User: The target is a DUF4286 family protein: MLLENITFSVSKSNSAAFEAWIKGEIEDIRIWVEDIHSYKLLTEIDPESSNYSIQFTFSTKEQFDVFKQLHFDVLLSKAQNKFLGEILHFNTLLQKF

The starting minibinder is: SKLISKAKAIDKNQAVLYARGKPAIATLTRNDDGTVTVRVELDGKVREEVVPTVAQAFDRMFEFIEELLNA

Folding the sequences together gives this model.
């Protein structure tokens, strides 16, 4: 099992807008992914931002590679466009052991 | 092996996958019972199957593309 984690960091003023937006986005792409989990971080990294973990699971590398081209890079681009530099992200591909 | 050189979404559940320079149109539909219908169209030919999971839908999608390329 593979897991792609995206951590989004948004300004606190954008937290409600981000939560509403990301919920709609992940529903649009759910058919291409085994499962999706969304979390708000309770650990405060920066007092002026909110942090979110969005996790996507895949059975194979081929499934992930297709998903990345179809939706993942587009999702990241949409986030940057919608929040105009008030959002940062980083992503990590994980393998269950 | 990299069968798919490029992939692009057409809609929420539909994508074009380029294999050996040819565009295959893949459609995944989640059915009410939780199964997935996978449909591939390439060169006017169609393959379609209902499978239990998204993982199996991807496997069949790639197999259909190879079958239609070789038809």
């Amino acid at each position: 099992m593979l897991l792609e984690n995206i951590t989004f960091s948004v300004s606190k003023s954008n937290s409600a807008a981000f939560e509403a937006w990301i919920k709609g986005e992940i529903e649009d792409i759910r058919i291409w992914v085994e499962d999706i989990h969304s979390y708000k971080l309770l650990t405060e990294i920066d007092p002026e931002s909110s942090n979110y973990s969005i996790q996507f699971t895949f059975s194979t590398k081929e499934q992930f590679d297709v998903f990345k081209q179809l939706h993942f890079d587009v999702l990241l681009s949409k986030a940057q466009n919608k929040f105009l530099g008030e959002i940062l992200h980083f992503n990590t591909l994980l393998q269950k052991f | 092996s990299k069968l798919i050189s490029k992939a692009k979404a057409i809609d929420k559940n539909q994508a074009v996958l380029y294999a050996r320079g040819k565009p295959a149109i893949a459609t995944l539909t989640r059915n009410d019972d939780g199964t997935v219908t996978v449909r591939v169209e390439l060169d006017g030919k169609v393959r379609e199957e209902v499978v239990p999971t998204v993982a199996q839908a991807f496997d069949r999608m790639f197999e259909f593309i190879e079958e239609l390329l070789n038809a």

All structures and outcomes here are computed, and none has been checked by experiment.

The first candidate has T to V at position 29, a strand residue that only grazes target I31. Does that improve or worsen predicted binding?

Reply: It improves it, so this candidate becomes the parent. V29 still only grazes I31, and binder K12 loses its salt bridge to target D28. The contacts don't explain the gain, though valine may suit the strand.

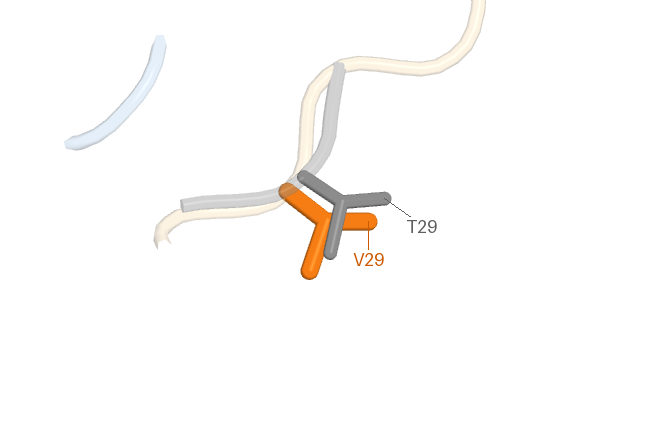
T to V at position 29, with no target residue near enough to draw; close-ups show old side chains gray, new ones orange and target residues blue. Here and below, any dashes link polar atoms that lie close in one sampled model; the text counts only contacts that most of the models share.

User: Binder loop residue N13 brushes target I31 and W32. Is binding better after N to F at position 13?

Reply: No, it's predicted to be far worse. The binder has no reliable placement, perhaps because the loop cannot accommodate a ring.

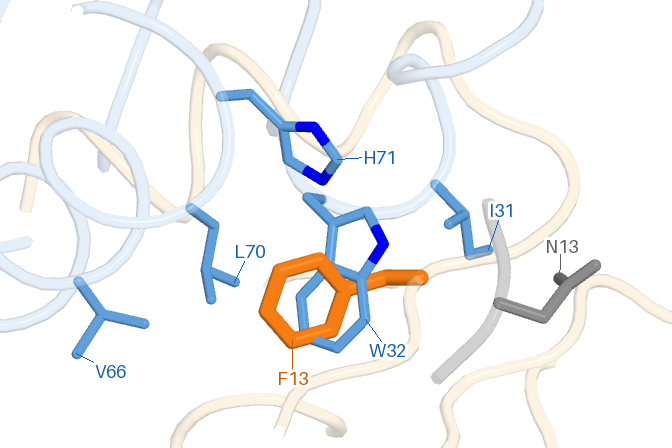
N to F at position 13, overlaid on the parent's pose near target I31, W32 and L70.

User: Binder F62, in the helix, rests against target E62 and V66. Suppose we introduce F to Y at position 62?

Reply: Binding would probably weaken. Y62 keeps E62 but loses V66, suggesting that the hydroxyl fits poorly beside this nonpolar patch.

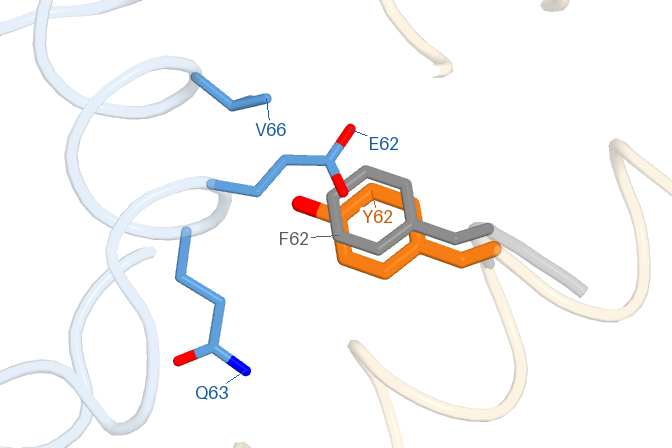
F to Y at position 62, with target E62, Q63 and V66.

User: Binder strand residue L28 lies against target W32. Is binding gained or reduced with L to V at position 28?

Reply: Reduced, in the prediction. V28 touches both I31 and W32, but its shorter side chain may fill the space less well.

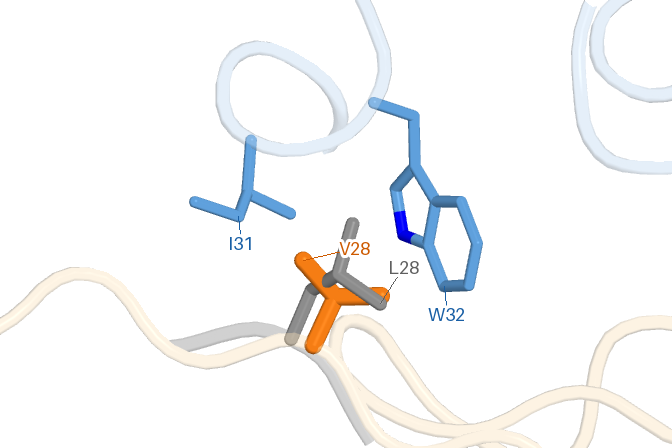
L to V at position 28, with target I31 and W32.

User: Binder strand residue S5 scarcely reaches target Q69. How does S to D at position 5 change binding?

Reply: It leaves predicted binding about as is, and the parent stays. D5 is equally peripheral, so its charge probably matters little.

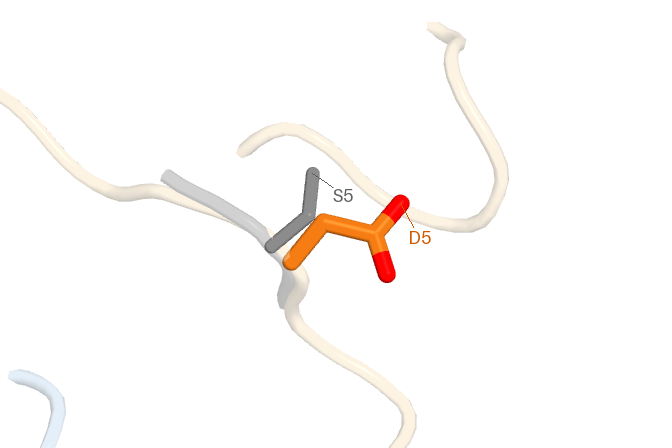
S to D at position 5, with no target residue near enough to draw.

User: Binder loop residue K12 touches target D28 and makes a backbone hydrogen bond to W32. Does K to L at position 12 help or hurt?

Reply: It greatly worsens predicted binding. Both contacts survive and binder R30 settles against target I31, so the contacts don't explain it. Lysine's charge may suit the acidic D28 even without a salt bridge.

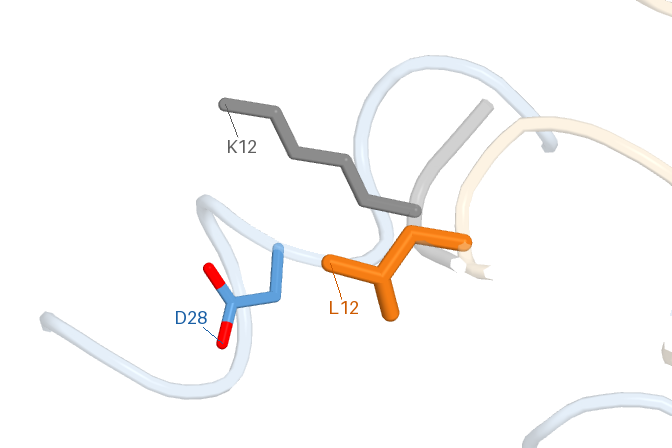
K to L at position 12, with target D28.

User: Binder F58, in the helix, nestles against target W32, Q63 and V66. Is binding better after F to R at position 58?

Reply: No, it's predicted to be worse. R58 trades that packing for a hydrogen bond to the backbone of target T57. New polar links, from binder R30 to target E34 and binder D59 to target S59, apparently cannot make up for the ring.

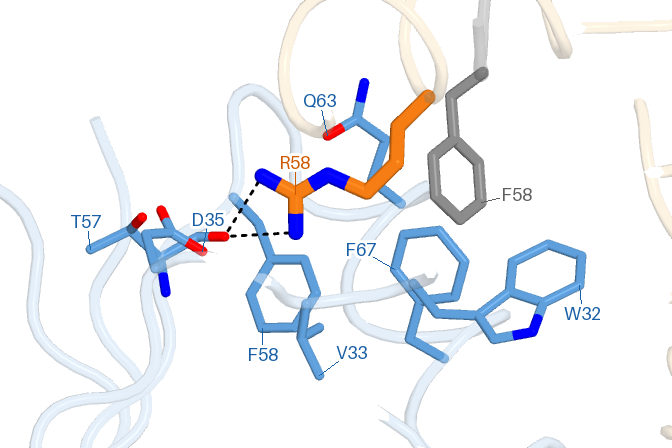
F to R at position 58, with target W32, T57 and Q63.

User: Binder strand residue V36 touches target I31. What would happen with V to I at position 36?

Reply: Binding would likely improve greatly, and this becomes the parent. I36 has no consistent target contact, so the interface doesn't explain it. The extra carbon might improve packing within the binder.

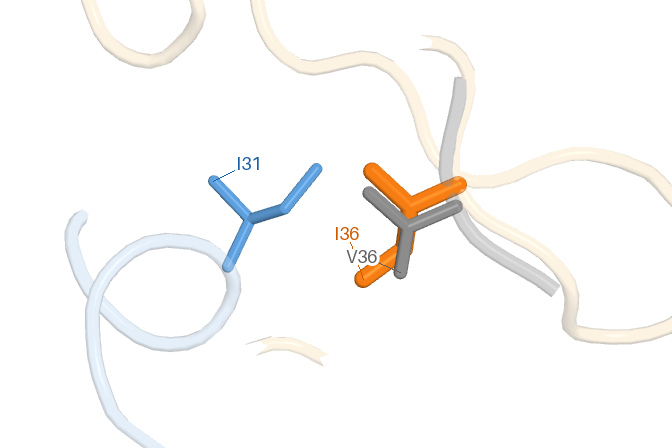
V to I at position 36, with target I31.

User: Binder strand residue A15 sits against target W32 and L70. Is binding gained or reduced with A to R at position 15?

Reply: Sharply reduced, by prediction, with no dependable docking. A long, charged side chain probably cannot fit where a methyl meets two hydrophobic residues.

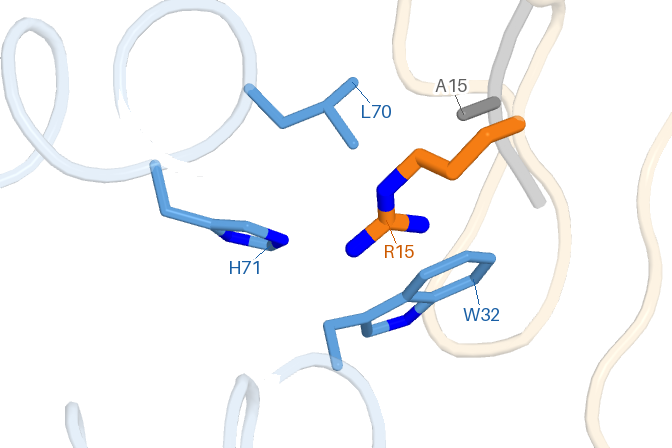
A to R at position 15, with target W32, L70 and H71.

User: Binder strand residue R30 now only skims target I31. How does R to W at position 30 change binding?

Reply: Predicted binding stays about the same, so the mutation isn't kept. W30 lies against the target's own R30 and I31, and binder V54 also reaches I31, but this added contact seems to count for little.

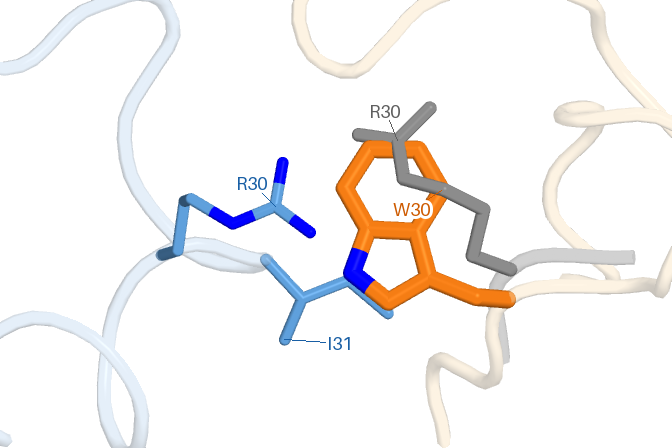
R to W at position 30, with target R30 and I31.

User: In the current parent, binder F58 still meets target W32, Q63 and V66. Does F to R at position 58 improve or worsen binding here?

Reply: It worsens predicted binding greatly. R58 keeps only W32. Binder L3 and I4 gain backbone hydrogen bonds to target E62, but these again seem a poor exchange for aromatic packing.

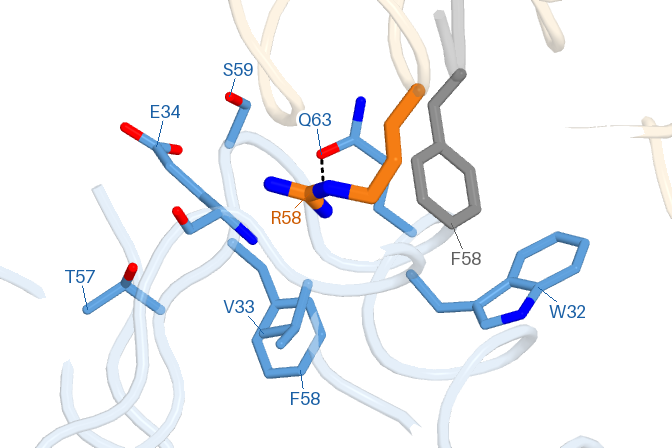
F to R at position 58, with target W32, E34 and Q63.

User: Binder helix residue V54 touches target V33 and E34. Is binding better after V to A at position 54?

Reply: No, it's modelled as far worse. A54 keeps both, reaches I31 and makes a backbone hydrogen bond to E34, while more hydrogen bonds appear elsewhere. The contacts don't explain the loss, though valine's bulk may be needed for a snug fit.

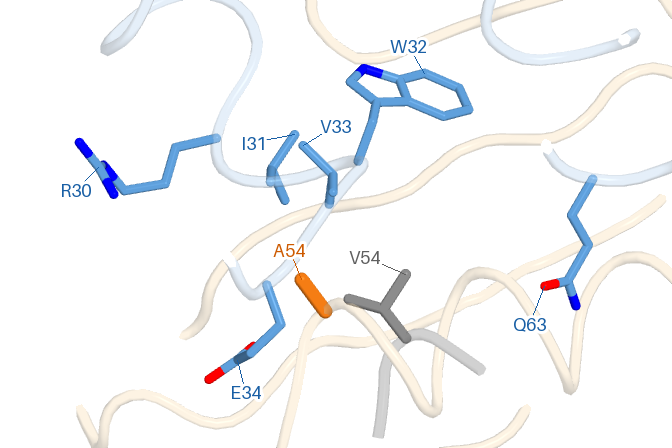
V to A at position 54, with target I31, V33 and E34.

User: Binder strand residue A7 touches target Q69 and L70, with a backbone hydrogen bond to Q69. Suppose we make A to H at position 7?

Reply: Binding would probably weaken. H7 keeps those contacts and adds V66, but binder I4 loses target V66 and binder L28 loses target I31. The larger ring may nudge the binder out of place.

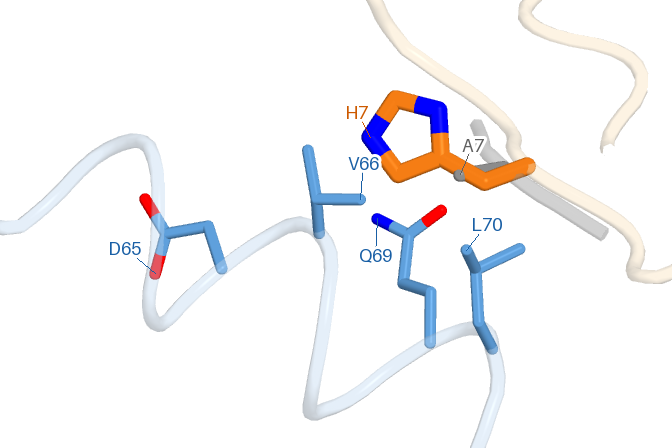
A to H at position 7, with target V66, Q69 and L70.

User: Binder L28 now meets both target I31 and W32. Is binding gained or reduced with L to V at position 28 in this parent?

Reply: Reduced again, in the prediction. V28 keeps both partners, and binder A55 gains a backbone hydrogen bond to target E34. Leucine's longer reach probably gives the closer fit.

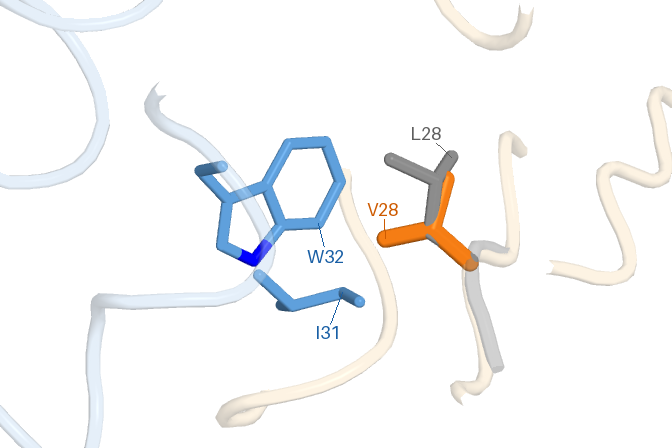
L to V at position 28 in the current parent, with target I31 and W32.

User: Binder S5 still sits at the fringe of target Q69. How does S to N at position 5 change binding?

Reply: It leaves predicted binding essentially unchanged, and the parent stays. Like aspartate, asparagine hardly reaches Q69, so this position seems tolerant.

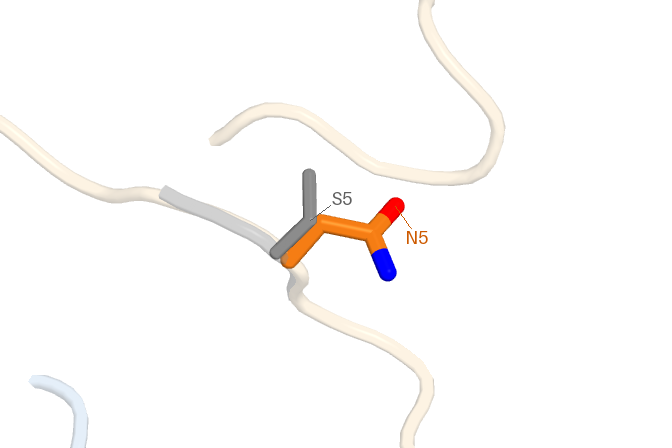
S to N at position 5, with no target residue near enough to draw.

User: Binder strand residue A26 lightly touches target W32. Does A to I at position 26 improve or worsen binding?

Reply: Neither; it looks neutral in the prediction and isn't kept. I26 presses against W32 and binder L17 gains target V66, but binder A9 loses target L70, so the changes may cancel.

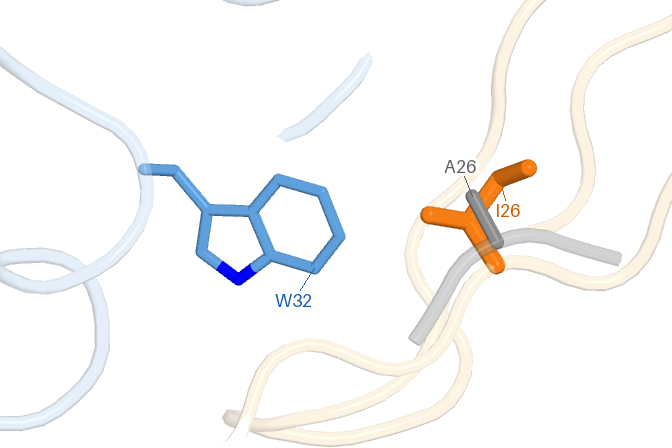
A to I at position 26, with target W32.

User: Binder N13 still brushes target I31 and W32. Is binding better after N to L at position 13?

Reply: No, it's predicted to be far worse, with no reliable placement. Since phenylalanine does the same, the loop may depend on asparagine's polarity or its tolerance of unusual backbone angles.

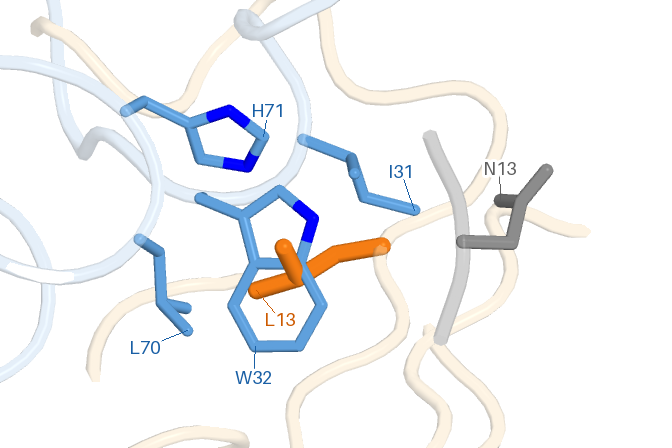
N to L at position 13, overlaid on the parent's pose near target I31, W32 and L70.

User: What would happen with F to W at position 58, where the binder's ring meets target W32, Q63 and V66?

Reply: Binding would likely improve, making this the parent. W58 keeps those partners, adds F67 and hydrogen bonds to the W32 backbone. Binder L17 also gains target V66, and binder M61 gains target W32. Tryptophan probably fills the site better while offering a donor that phenylalanine lacks.

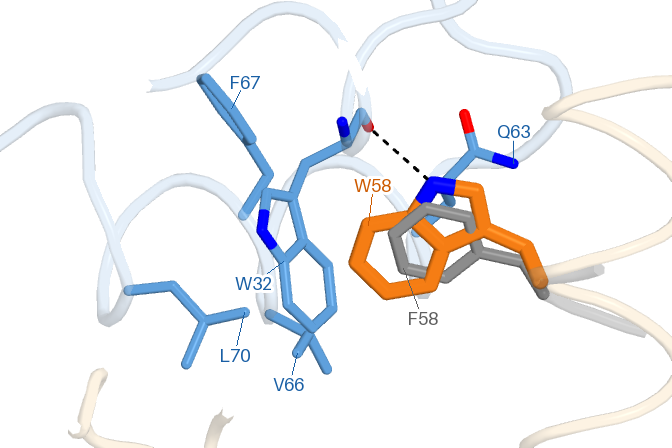
F to W at position 58, with target W32, Q63, V66 and F67.

User: Binder F62 now touches target E62, Q63 and V66. Is binding gained or reduced with F to H at position 62?

Reply: The prediction has it reduced. H62 hydrogen bonds to E62 but gives up its packing, and binder W58 no longer lies against target W32 or F67. As with tyrosine, a more polar ring seems less suited to V66.

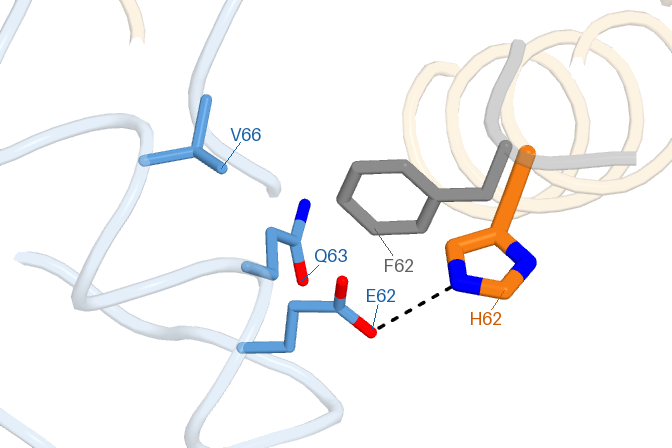
F to H at position 62, with target E62, Q63 and V66.

User: Which design is best overall, and what does this target want?

Reply: The best carries T to V at position 29, V to I at position 36 and F to W at position 58. Its modelled interface is confident, and it is predicted to bind far better than the start.

Its sequence is: SKLISKAKAIDKNQAVLYARGKPAIATLVRNDDGTITVRVELDGKVREEVVPTVAQAWDRMFEFIEELLNA

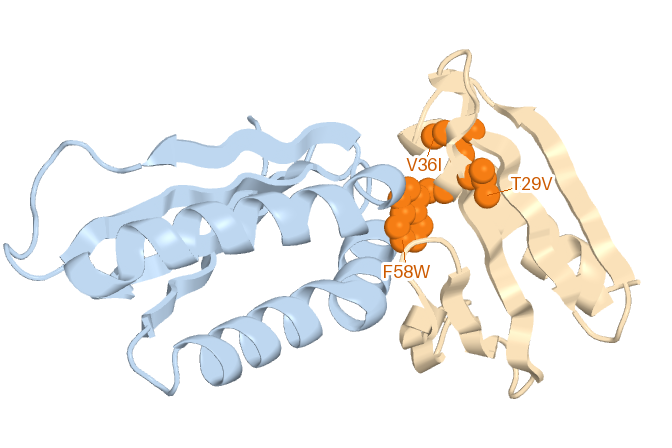
The final complex, with the target pale blue, the binder pale orange and the mutated side chains as orange spheres.

The predictions favor close, largely nonpolar packing around target W32, V66 and L70. On the binder, that means tryptophan at 58, phenylalanine at 62, leucine at 28 and valine at 54, with small alanines at 7 and 15 against target L70. They also favor lysine at 12 beside target D28, asparagine at 13, and valine at 29 and isoleucine at 36, which may act through the binder's own fold. Positions 5, 26 and 30 tolerate the mutations tried.

They disfavor arginine at 58, more polar rings at 62, bulk at 7 or 15, shorter side chains at 28 or 54, and hydrophobic replacements at 12 or 13. Extra hydrogen bonds do not appear to repay lost packing.